# Mutating an antibody Fv against a Helicobacter CheX-like protein

The surface that the antibody covered on its target, a chemotaxis phosphatase CheX-like domain-containing protein from Helicobacter, was mostly helical, with a short stretch of loop and strand alongside. It mixed acidic side chains with exposed hydrophobic ones and an arginine. Nothing was measured at the bench: every structure and outcome described here came from a predictive model.

Target sequence: MEVIKESFFEVIKDSISVKPEESIIPLKKGYLTSIEMIGRETNVLLVFNKPFLKTMCLNFLGDENPSDDALEDMARELANLTVGHAKVIAQERKINFNISTPEFLGIRVIKDYDQGIHFRLKGSGHCSIFLRSSK

Starting Fv: VH: EVQLVESGGGLVQPGGSLRLSCAASGFPFSISYMNWVRQAPGKGLEWVGQIENLYFLYTTHYAESVKGRFTISRDDSKNSLYLQMNSLKTEDTAVYYCALQLNKFSGFDYWGQGTTVTVSS VL: DIVMTQTPLSLSVTPGQPASISCKSSQSLVRYNGRNVLNWVLQKPGQSPQRLIYEASKRASGVPDRFSGSGSGTDFTLKISRVEAEDVGVYYCMQSYDGYTFGQGTKLEIK

Here is the predicted structure of the unmutated complex.
């Protein structure tokens, strides 16, 4: 989890020039993307609300009014960047794993997870990252 | 507003070298994937190569037709993409485009205006 | 290398009429999780290429809804429901499954 947290901070800072704030309030409903850490039997679940994704789309594409497809694309790419960078950080610490292609699962409610970390942006953007065993 | 401006094209003899540049603005360059695509006169589009971002250690990929002769690099502090072309052949004559890829799993989102390379004796 | 084959290579259409372009790949473009990584690109006369369709059927931002993409596996189609004068140019399909390979292009002209 700590490596994933480090990665997420770096990705968001590089994207919008501001670090997200850590929150104690989980976001359990939103745009859900799943990516597997292959070899560690763990799924990484990223949940974004719409304002979070709109902020990212504005910075990536200059798109003030993103379509649903654009929001989905952003959710998948943020998952790829976050867990892909986490893999690089982990390798430096002698921890190896592969990652799956991210899958957008729709607007969903998370019910079961082992661990969670939560973030917010200025305004109303929220994100949560959960770990769930794939066994 | 996304802007991509290629430069460095020109006339060069076979066996020569040329370096192309692409100046980028209006998007977070450091987290983007950058590509070179070329178009020979009167022909279709041909992918040349890609350089990934810092999070994937700037890994490069090349079309077989240019492997060993072309090198892609980037300088994120200057928002710049480069193509070093060595051992040029007449079949390398083309308009060269830089292309922005914002999502690893999508196509190329934006394209520059192109710069012309002519390889002729 | 994955070979992309477009038909027809040239198309002449009366304004307001539909147009259809076929693209076939030498192997399946279905990626992990069932996505078809096939793109459509338009190059208007004297302009740089621009993205129209990605993932076989998703329209890029700003692309009119008269453009639609369909197909899966190896067979893909781009349709324009009502051709307008600004639609003139060369249309390319492009696979992004393994590297990037373009079809030969289809030139669309107005009668």
């Amino acid at each position: 989890m700590e490596v994933i947290k480090e990665s997420f901070f770096e990705v968001i800072k590089d994207s919008i020039s501001v670090k997200p704030e850590e929150s104690i309030i989980p976001l359990k409903k939103g745009y859900l993307t799943s990516i597997e850490m292959i070899g560690r039997e763990t799924n990484v679940l990223l949940v974004f609300n719409k304002p979070f994704l709109k902020t990212m789309c504005l910075n990536f594409l200059g798109d003030e009014n993103p379509s649903d497809d654009a929001l989905e694309d952003m959710a998948r790419e943020l998952a790829n960047l976050t867990v892909g960078h986490a893999k690089v950080i982990a390798q430096e610490r002698k921890i190896n794993f592969n990652i799956s292609t991210p899958e957008f699962l729709g607007i969903r409610v998370i019910k079961d997870y082992d661990q969670g970390i939560h973030f917010r942006l200025k305004g109303s953007g929220h994100c949560s990252i959960f770990l769930r065993s794939s066994k | 507003e996304v802007q991509l401006v290629e430069s460095g094209g020109g006339l060069v003899q076979p066996g020569g070298s040329l370096r192309l540049s692409c100046a980028a603005s209006g998007f977070p360059f450091s987290i983007s994937y950058m590509n070179w695509v070329r178009q020979a006169p009167g022909k279709g589009l041909e992918w040349v190569g890609q350089i990934e971002n810092l999070y994937f250690l700037y890994t490069t990929h090349y079309a077989e037709s240019v492997k060993g002769r072309f090198t892609i690099s980037r300088d994120d502090s200057k928002n710049s993409l480069y193509l070093q072309m060595n051992s040029l052949k007449t079949e390398d004559t083309a308009v060269y485009y830089c292309a922005l890829q914002l999502n690893k799993f999508s196509g190329f989102d934006y394209w520059g205006q192109g710069t012309t390379v002519t390889v002729s004796s | 290398d994955i070979v992309m084959t477009q038909t027809p290579l040239s198309l002449s259409v009366t304004p307001g009429q539909p147009a259809s372009i076929s693209c076939k790949s030498s192997q399946s473009l279905v990626r992990y999780n069932g996505r078809n990584v096939l793109n459509w690109v338009l190059q208007k006369p004297g302009q740089s290429p621009q993205r129209l369709i990605y993932e076989a059927s998703k329209r890029a931002s700003g692309v009119p809804d008269r453009f639609s993409g369909s197909g899966s596996g190896t067979d893909f189609t781009l349709k324009i429901s009502r051709v307008e004068a600004e639609d003139v140019g060369v249309y390319y399909c492009m696979q992004s499954y393994d590297g990037y390979t373009f079809g030969q292009g289809t030139k669309l002209e107005i009668k």

Numbering is sequential along each chain rather than by an antibody scheme. Binder residues carry the label VH or VL, and unlabelled residues belong to the target. Each variant was built on, and compared with, the best design so far, called the incumbent.

## VH Lys104→Pro

In CDR-H3, VH Lys104 used its backbone to hydrogen-bond to Glu77. Proline was predicted to weaken binding. The model could not place this variant reliably, so its contacts were unknown. Proline lacks an amide hydrogen and restricts the backbone, and either property may have disrupted the link to Glu77.

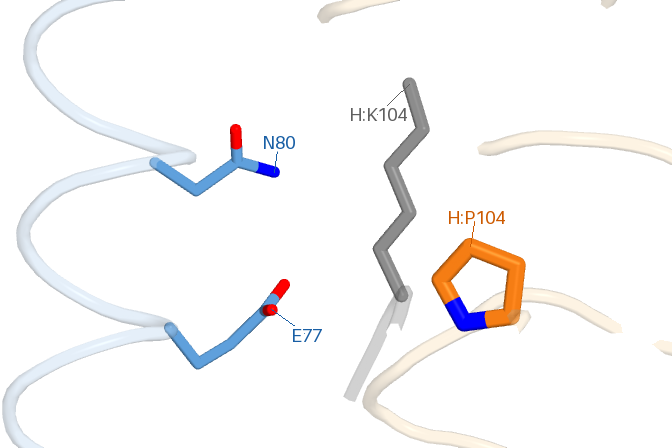
VH Lys104→Pro, with the old side chain in gray, the new one in orange, and target residues Glu77 and Asn80 in blue. The close-ups each come from a single predicted structure, whose polar contacts are dashed; some don't hold up in repeat predictions, and the text doesn't count them.

## VH Phe56→Tyr

The ring of VH Phe56, in CDR-H2, lay against Asn80 and Gly84. Adding a hydroxyl was computed to be unfavorable. No dependable binding mode emerged. Glycine lets a ring approach a helix closely, so there may have been little room for an extra polar group.

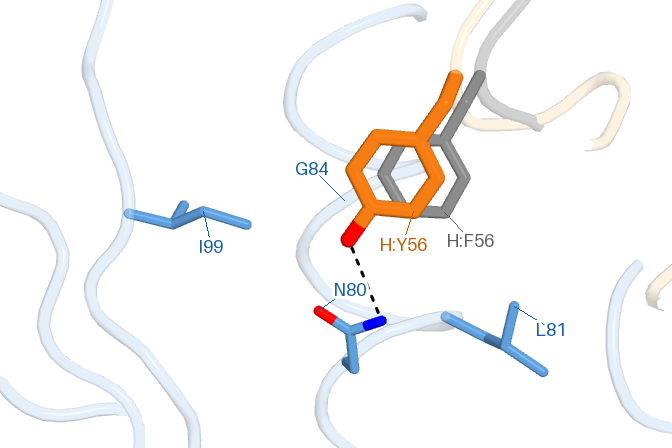
VH Phe56→Tyr near Asn80, Leu81, Gly84 and Ile99.

## VH Pro28→Phe

VH Pro28, in CDR-H1, rested on Phe60. With phenylalanine, predicted affinity was higher, and this variant became the incumbent. The new residue contacted Asp14, Ser15 and Phe60, and its main chain hydrogen-bonded to that of Phe60. Elsewhere, VH Tyr55 gained a backbone hydrogen bond to His85, while VL Lys58 left Asp69. Both the wider packing and the release from proline's backbone constraints plausibly helped.

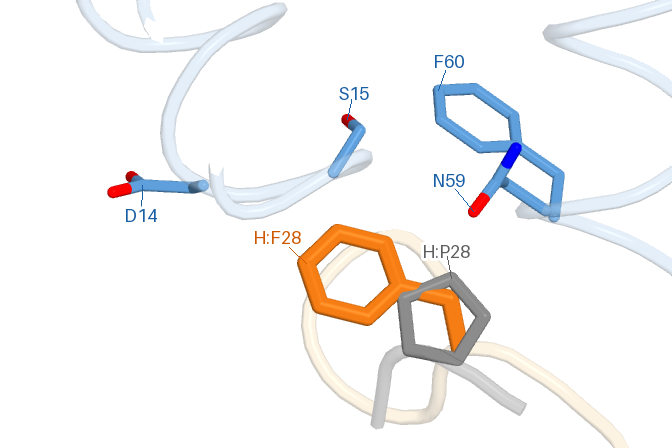
VH Pro28→Phe beside Asp14, Ser15, Asn59 and Phe60.

## VL Arg35→Tyr

In CDR-L1, VL Arg35 held its positive charge close to another, that of Arg76. The tyrosine variant was predicted to bind more tightly and was carried forward. Its ring packed against Arg76 and Glu103, with a hydrogen bond to the Phe104 backbone. VL Asn33 also bonded to the Thr101 backbone, and VL Lys58 paired with Asp73. Trading repulsion for packing and hydrogen bonding was the likely benefit.

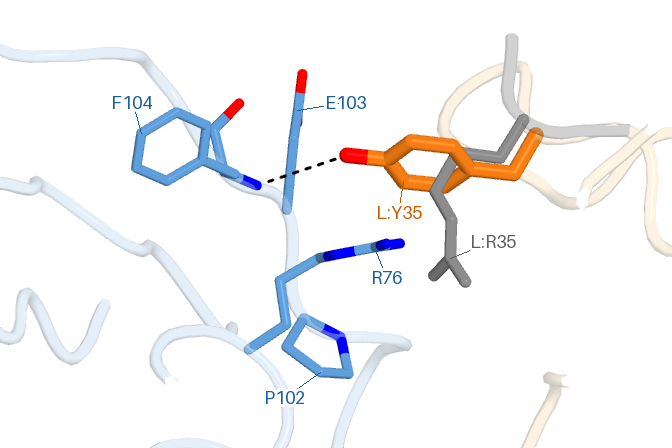
VL Arg35→Tyr with Arg76, Pro102, Glu103 and Phe104.

## VL Asn33→His

VL Asn33, also in CDR-L1, touched Glu103 and hydrogen-bonded to the Thr101 backbone. Histidine left predicted affinity about the same, so the incumbent stood. It kept the contact with Glu103 and hydrogen-bonded to that residue instead of Thr101, apparently an even exchange.

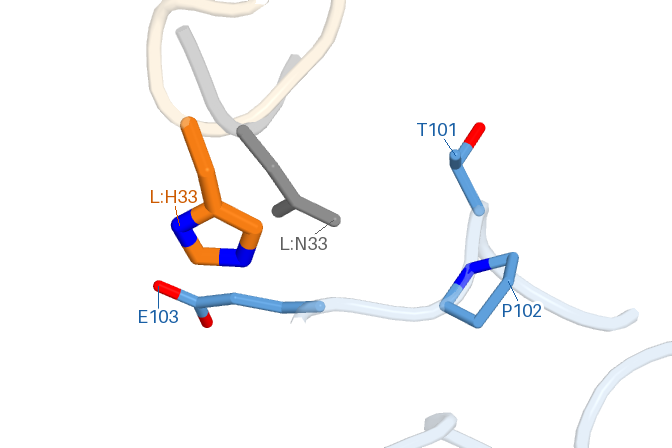
VL Asn33→His alongside Thr101, Pro102 and Glu103.

## VH Phe105→Thr

In the incumbent, VH Phe105 of CDR-H3 leaned on Thr101. The mutation was computed to be roughly neutral and was not kept. Threonine gave up that packing but hydrogen-bonded to Arg76, which may have compensated for the missing ring.

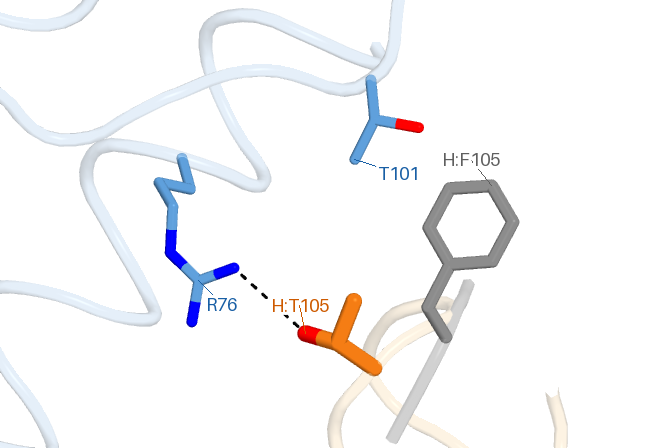
VH Phe105→Thr with Arg76 and Thr101.

## VH Phe28→Leu + VH Tyr33→Leu

Both mutations fell in CDR-H1. VH Phe28 contacted Asp14, Ser15 and Phe60, with a main-chain bond to the last, while VH Tyr33 lay against Glu77 and hydrogen-bonded to it and to Asn80. By the model, this variant was far less likely to bind. Its position on the target was uncertain. Leucine cannot reproduce tyrosine's side-chain hydrogen bonds, a possible cause, but this comparison alone could not separate the mutations.

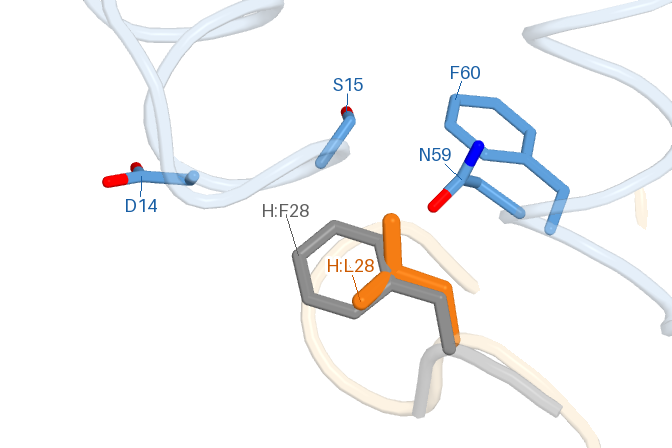
VH Phe28→Leu near Asp14, Ser15, Asn59 and Phe60, with the variant overlaid on the earlier design's pose.

## VH Leu102→Phe

VH Leu102, in CDR-H3, made a hydrophobic contact with Leu61. Phenylalanine was predicted to strengthen binding and joined the incumbent. Its partner was still Leu61, so the contacts alone did not explain the gain. The larger ring perhaps covered that side chain more fully.

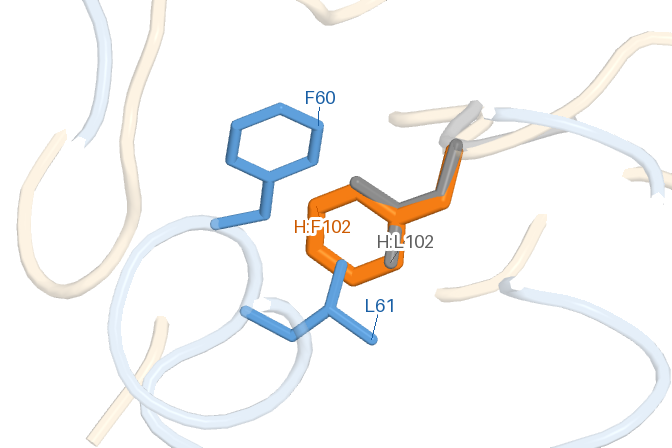
VH Leu102→Phe next to Phe60 and Leu61.

## VH Leu54→Lys + VL Tyr32→Ser

Neither VH Leu54 in CDR-H2 nor VL Tyr32 in CDR-L1 touched the target consistently in the incumbent. Together, the mutations were computed to be favorable, and both were retained. VH Lys54 formed a salt bridge with Asp14, whereas VL Ser32 found no regular partner. The new charge pair was a plausible explanation, although neither mutation was tested alone.

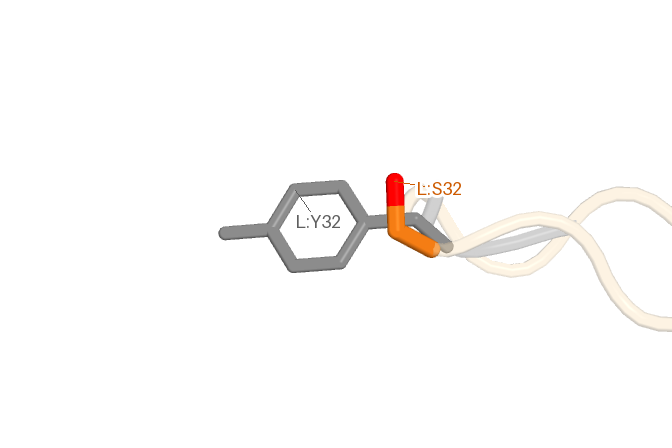
VL Tyr32→Ser, with no target residue near enough to be drawn.

## VH Asn53→Trp

VH Asn53, in CDR-H2, only grazed Leu81. Predicted affinity was much lower with tryptophan, and the model settled on no trustworthy complex. Light contact need not mean spare room: the bulky indole may have collided with the target or distorted its own loop.

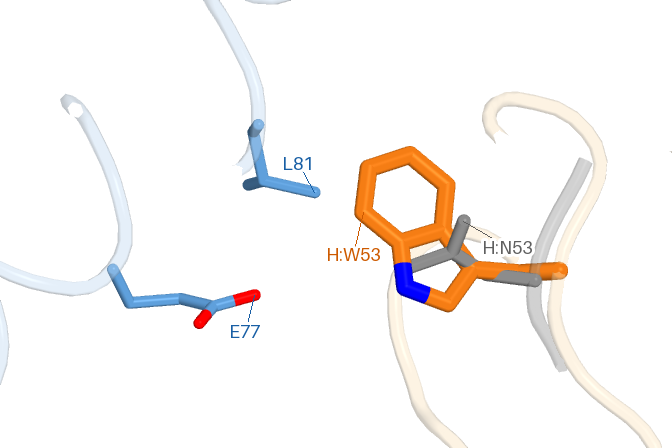
VH Asn53→Trp near Glu77 and Leu81, with the variant superimposed on the earlier design's pose.

## VL Arg31→Lys

In CDR-L1, VL Arg31 made marginal contact with Thr101. The variant was about as likely to bind as the incumbent, by the model, and was set aside. Lysine likewise just brushed Thr101, as might suit a conservative swap at the rim. VL Asn33 lost its bond to Thr101 and VL Tyr35 its contact with Glu103, without evident cost.

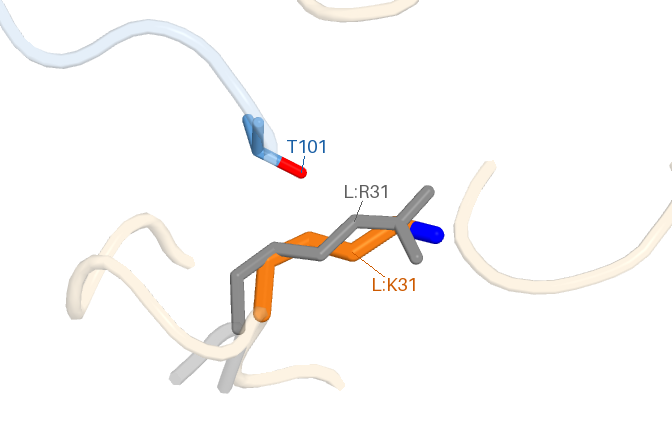
VL Arg31→Lys beside Thr101.

## VH Phe28→Leu

This mutation, now made alone, replaced the ring that lay against Asp14, Ser15 and Phe60. Predicted binding was essentially unchanged, and phenylalanine stayed. Leucine lost Asp14 but preserved the packing against Ser15 and Phe60 and the main-chain hydrogen bond, so aromaticity seemed dispensable. This pointed to VH Tyr33→Leu as the main liability in the earlier pair, although the incumbent had since changed.

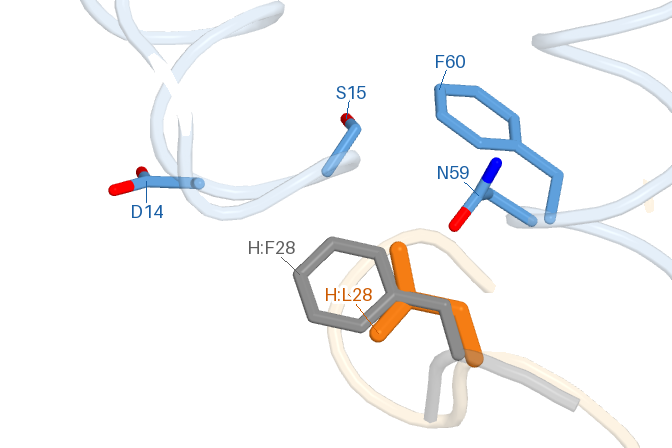
VH Phe28→Leu with Asp14, Ser15, Asn59 and Phe60.

## VH Tyr33→Arg + VL Tyr35→Phe

VH Tyr33 hydrogen-bonded to Glu77 and Asn80, and VL Tyr35 to the Phe104 backbone while packing against Arg76 and Glu103. The variant was predicted to bind more weakly. VH Arg33 formed a salt bridge with Glu77 but lost Asn80, and VL Phe35 contacted only Thr101. Several neighboring contacts shifted too, including the loss of packing between VH Phe105 and Pro102. Losing either tyrosine's hydrogen bonding could have been responsible.

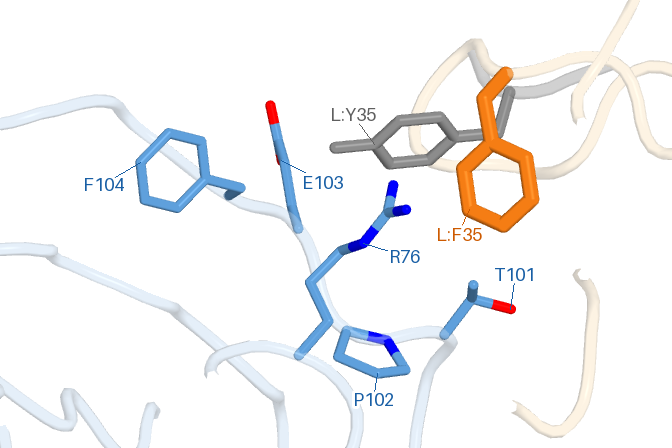
VL Tyr35→Phe among Arg76, Thr101, Pro102, Glu103 and Phe104.

## VH Tyr33→Arg + VH Phe105→Ala

VH Tyr33 engaged Glu77 and Asn80, and VH Phe105 by now lay against Arg76, Asn80, Thr101 and Pro102. Replacing both lowered predicted affinity. Arginine again paired with Glu77, alanine made no consistent contact, and the CDR-L1 contacts thinned. The mutation shared with the previous variant suggested that a salt bridge was a poor substitute for tyrosine here, but removing the VH Phe105 ring may also have mattered.

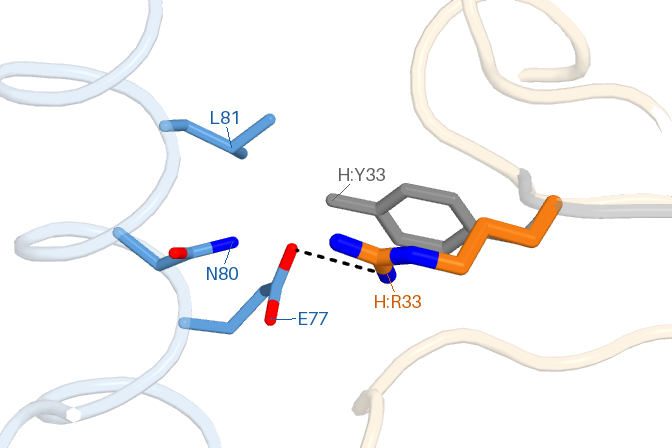
VH Tyr33→Arg near Glu77, Asn80 and Leu81.

## VL Asn33→Thr

In this incumbent, VL Asn33 hydrogen-bonded to the backbones of Thr101 and Pro102 and touched Thr101 and Glu103. Threonine was computed to make little difference and was not adopted. It retained only the Glu103 contact. The contacts did not explain this tolerance, though hydrogen bonds can contribute little when water readily replaces them.

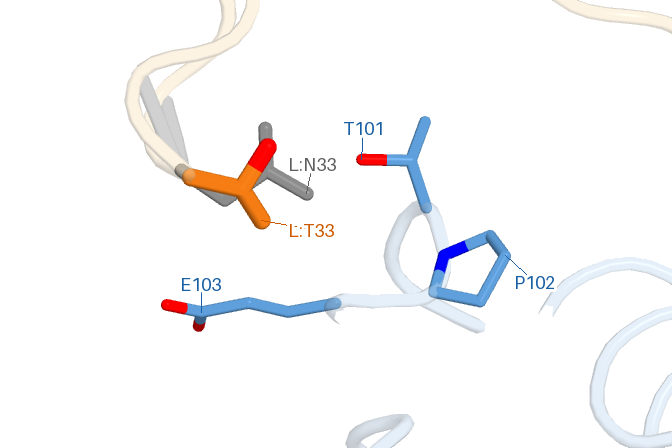
VL Asn33→Thr next to Thr101, Pro102 and Glu103.

## VL Lys58→Gln

VL Lys58, in CDR-L2, formed a salt bridge with Asp73 while sitting near the like charge of Arg76. Glutamine made binding less likely, by the model. It merely skimmed Asp69. The attraction to Asp73 had probably outweighed any repulsion from Arg76.

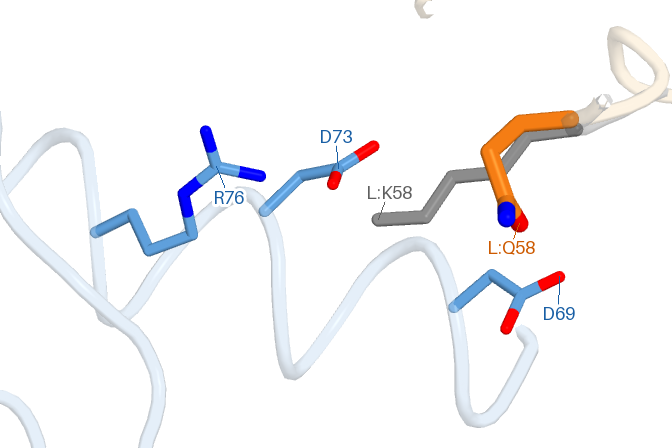
VL Lys58→Gln with Asp69, Asp73 and Arg76.

## The resulting design

The highest-ranked design carried VH Pro28→Phe + VH Leu54→Lys + VH Leu102→Phe + VL Tyr32→Ser + VL Arg35→Tyr. It was predicted to bind far more tightly than the starting Fv, and its interface was modelled with confidence.

Final Fv: VH: EVQLVESGGGLVQPGGSLRLSCAASGFFFSISYMNWVRQAPGKGLEWVGQIENKYFLYTTHYAESVKGRFTISRDDSKNSLYLQMNSLKTEDTAVYYCALQFNKFSGFDYWGQGTTVTVSS VL: DIVMTQTPLSLSVTPGQPASISCKSSQSLVRSNGYNVLNWVLQKPGQSPQRLIYEASKRASGVPDRFSGSGSGTDFTLKISRVEAEDVGVYYCMQSYDGYTFGQGTKLEIK

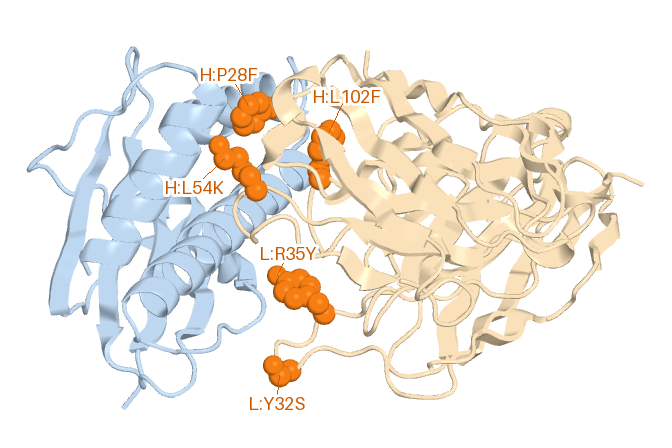
The whole final complex, with the target in pale blue, the binder in pale orange, and side chains that differ from the start as orange spheres.

## What the target wanted from a binder

Over Phe60 and Leu61, the predictions favored hydrophobic side chains: phenylalanine or leucine at VH 28, with a backbone able to bond to Phe60, and phenylalanine over leucine at VH 102. Along the helix bearing Glu77, Asn80 and Gly84, they favored keeping the hydrogen-bonding VH Tyr33, the plain ring of VH Phe56 and a residue other than proline at VH 104. VH Tyr55, VH Leu57, VL Tyr54 and VL Glu55 also made contacts but were never varied.

Charge preferences were local. The model preferred neutral tyrosine to arginine at VL 35, beside Arg76, yet lysine to glutamine at VL 58, beside Asp73. Lysine at VH 54, facing Asp14, was favored as part of a pair of mutations. VL 31, VL 33 and VH 105 tolerated the single substitutions tried.

The predictions argued against great bulk at VH 53, an added hydroxyl at VH 56, and probably the replacement of VH Tyr33, even by a residue offering a salt bridge.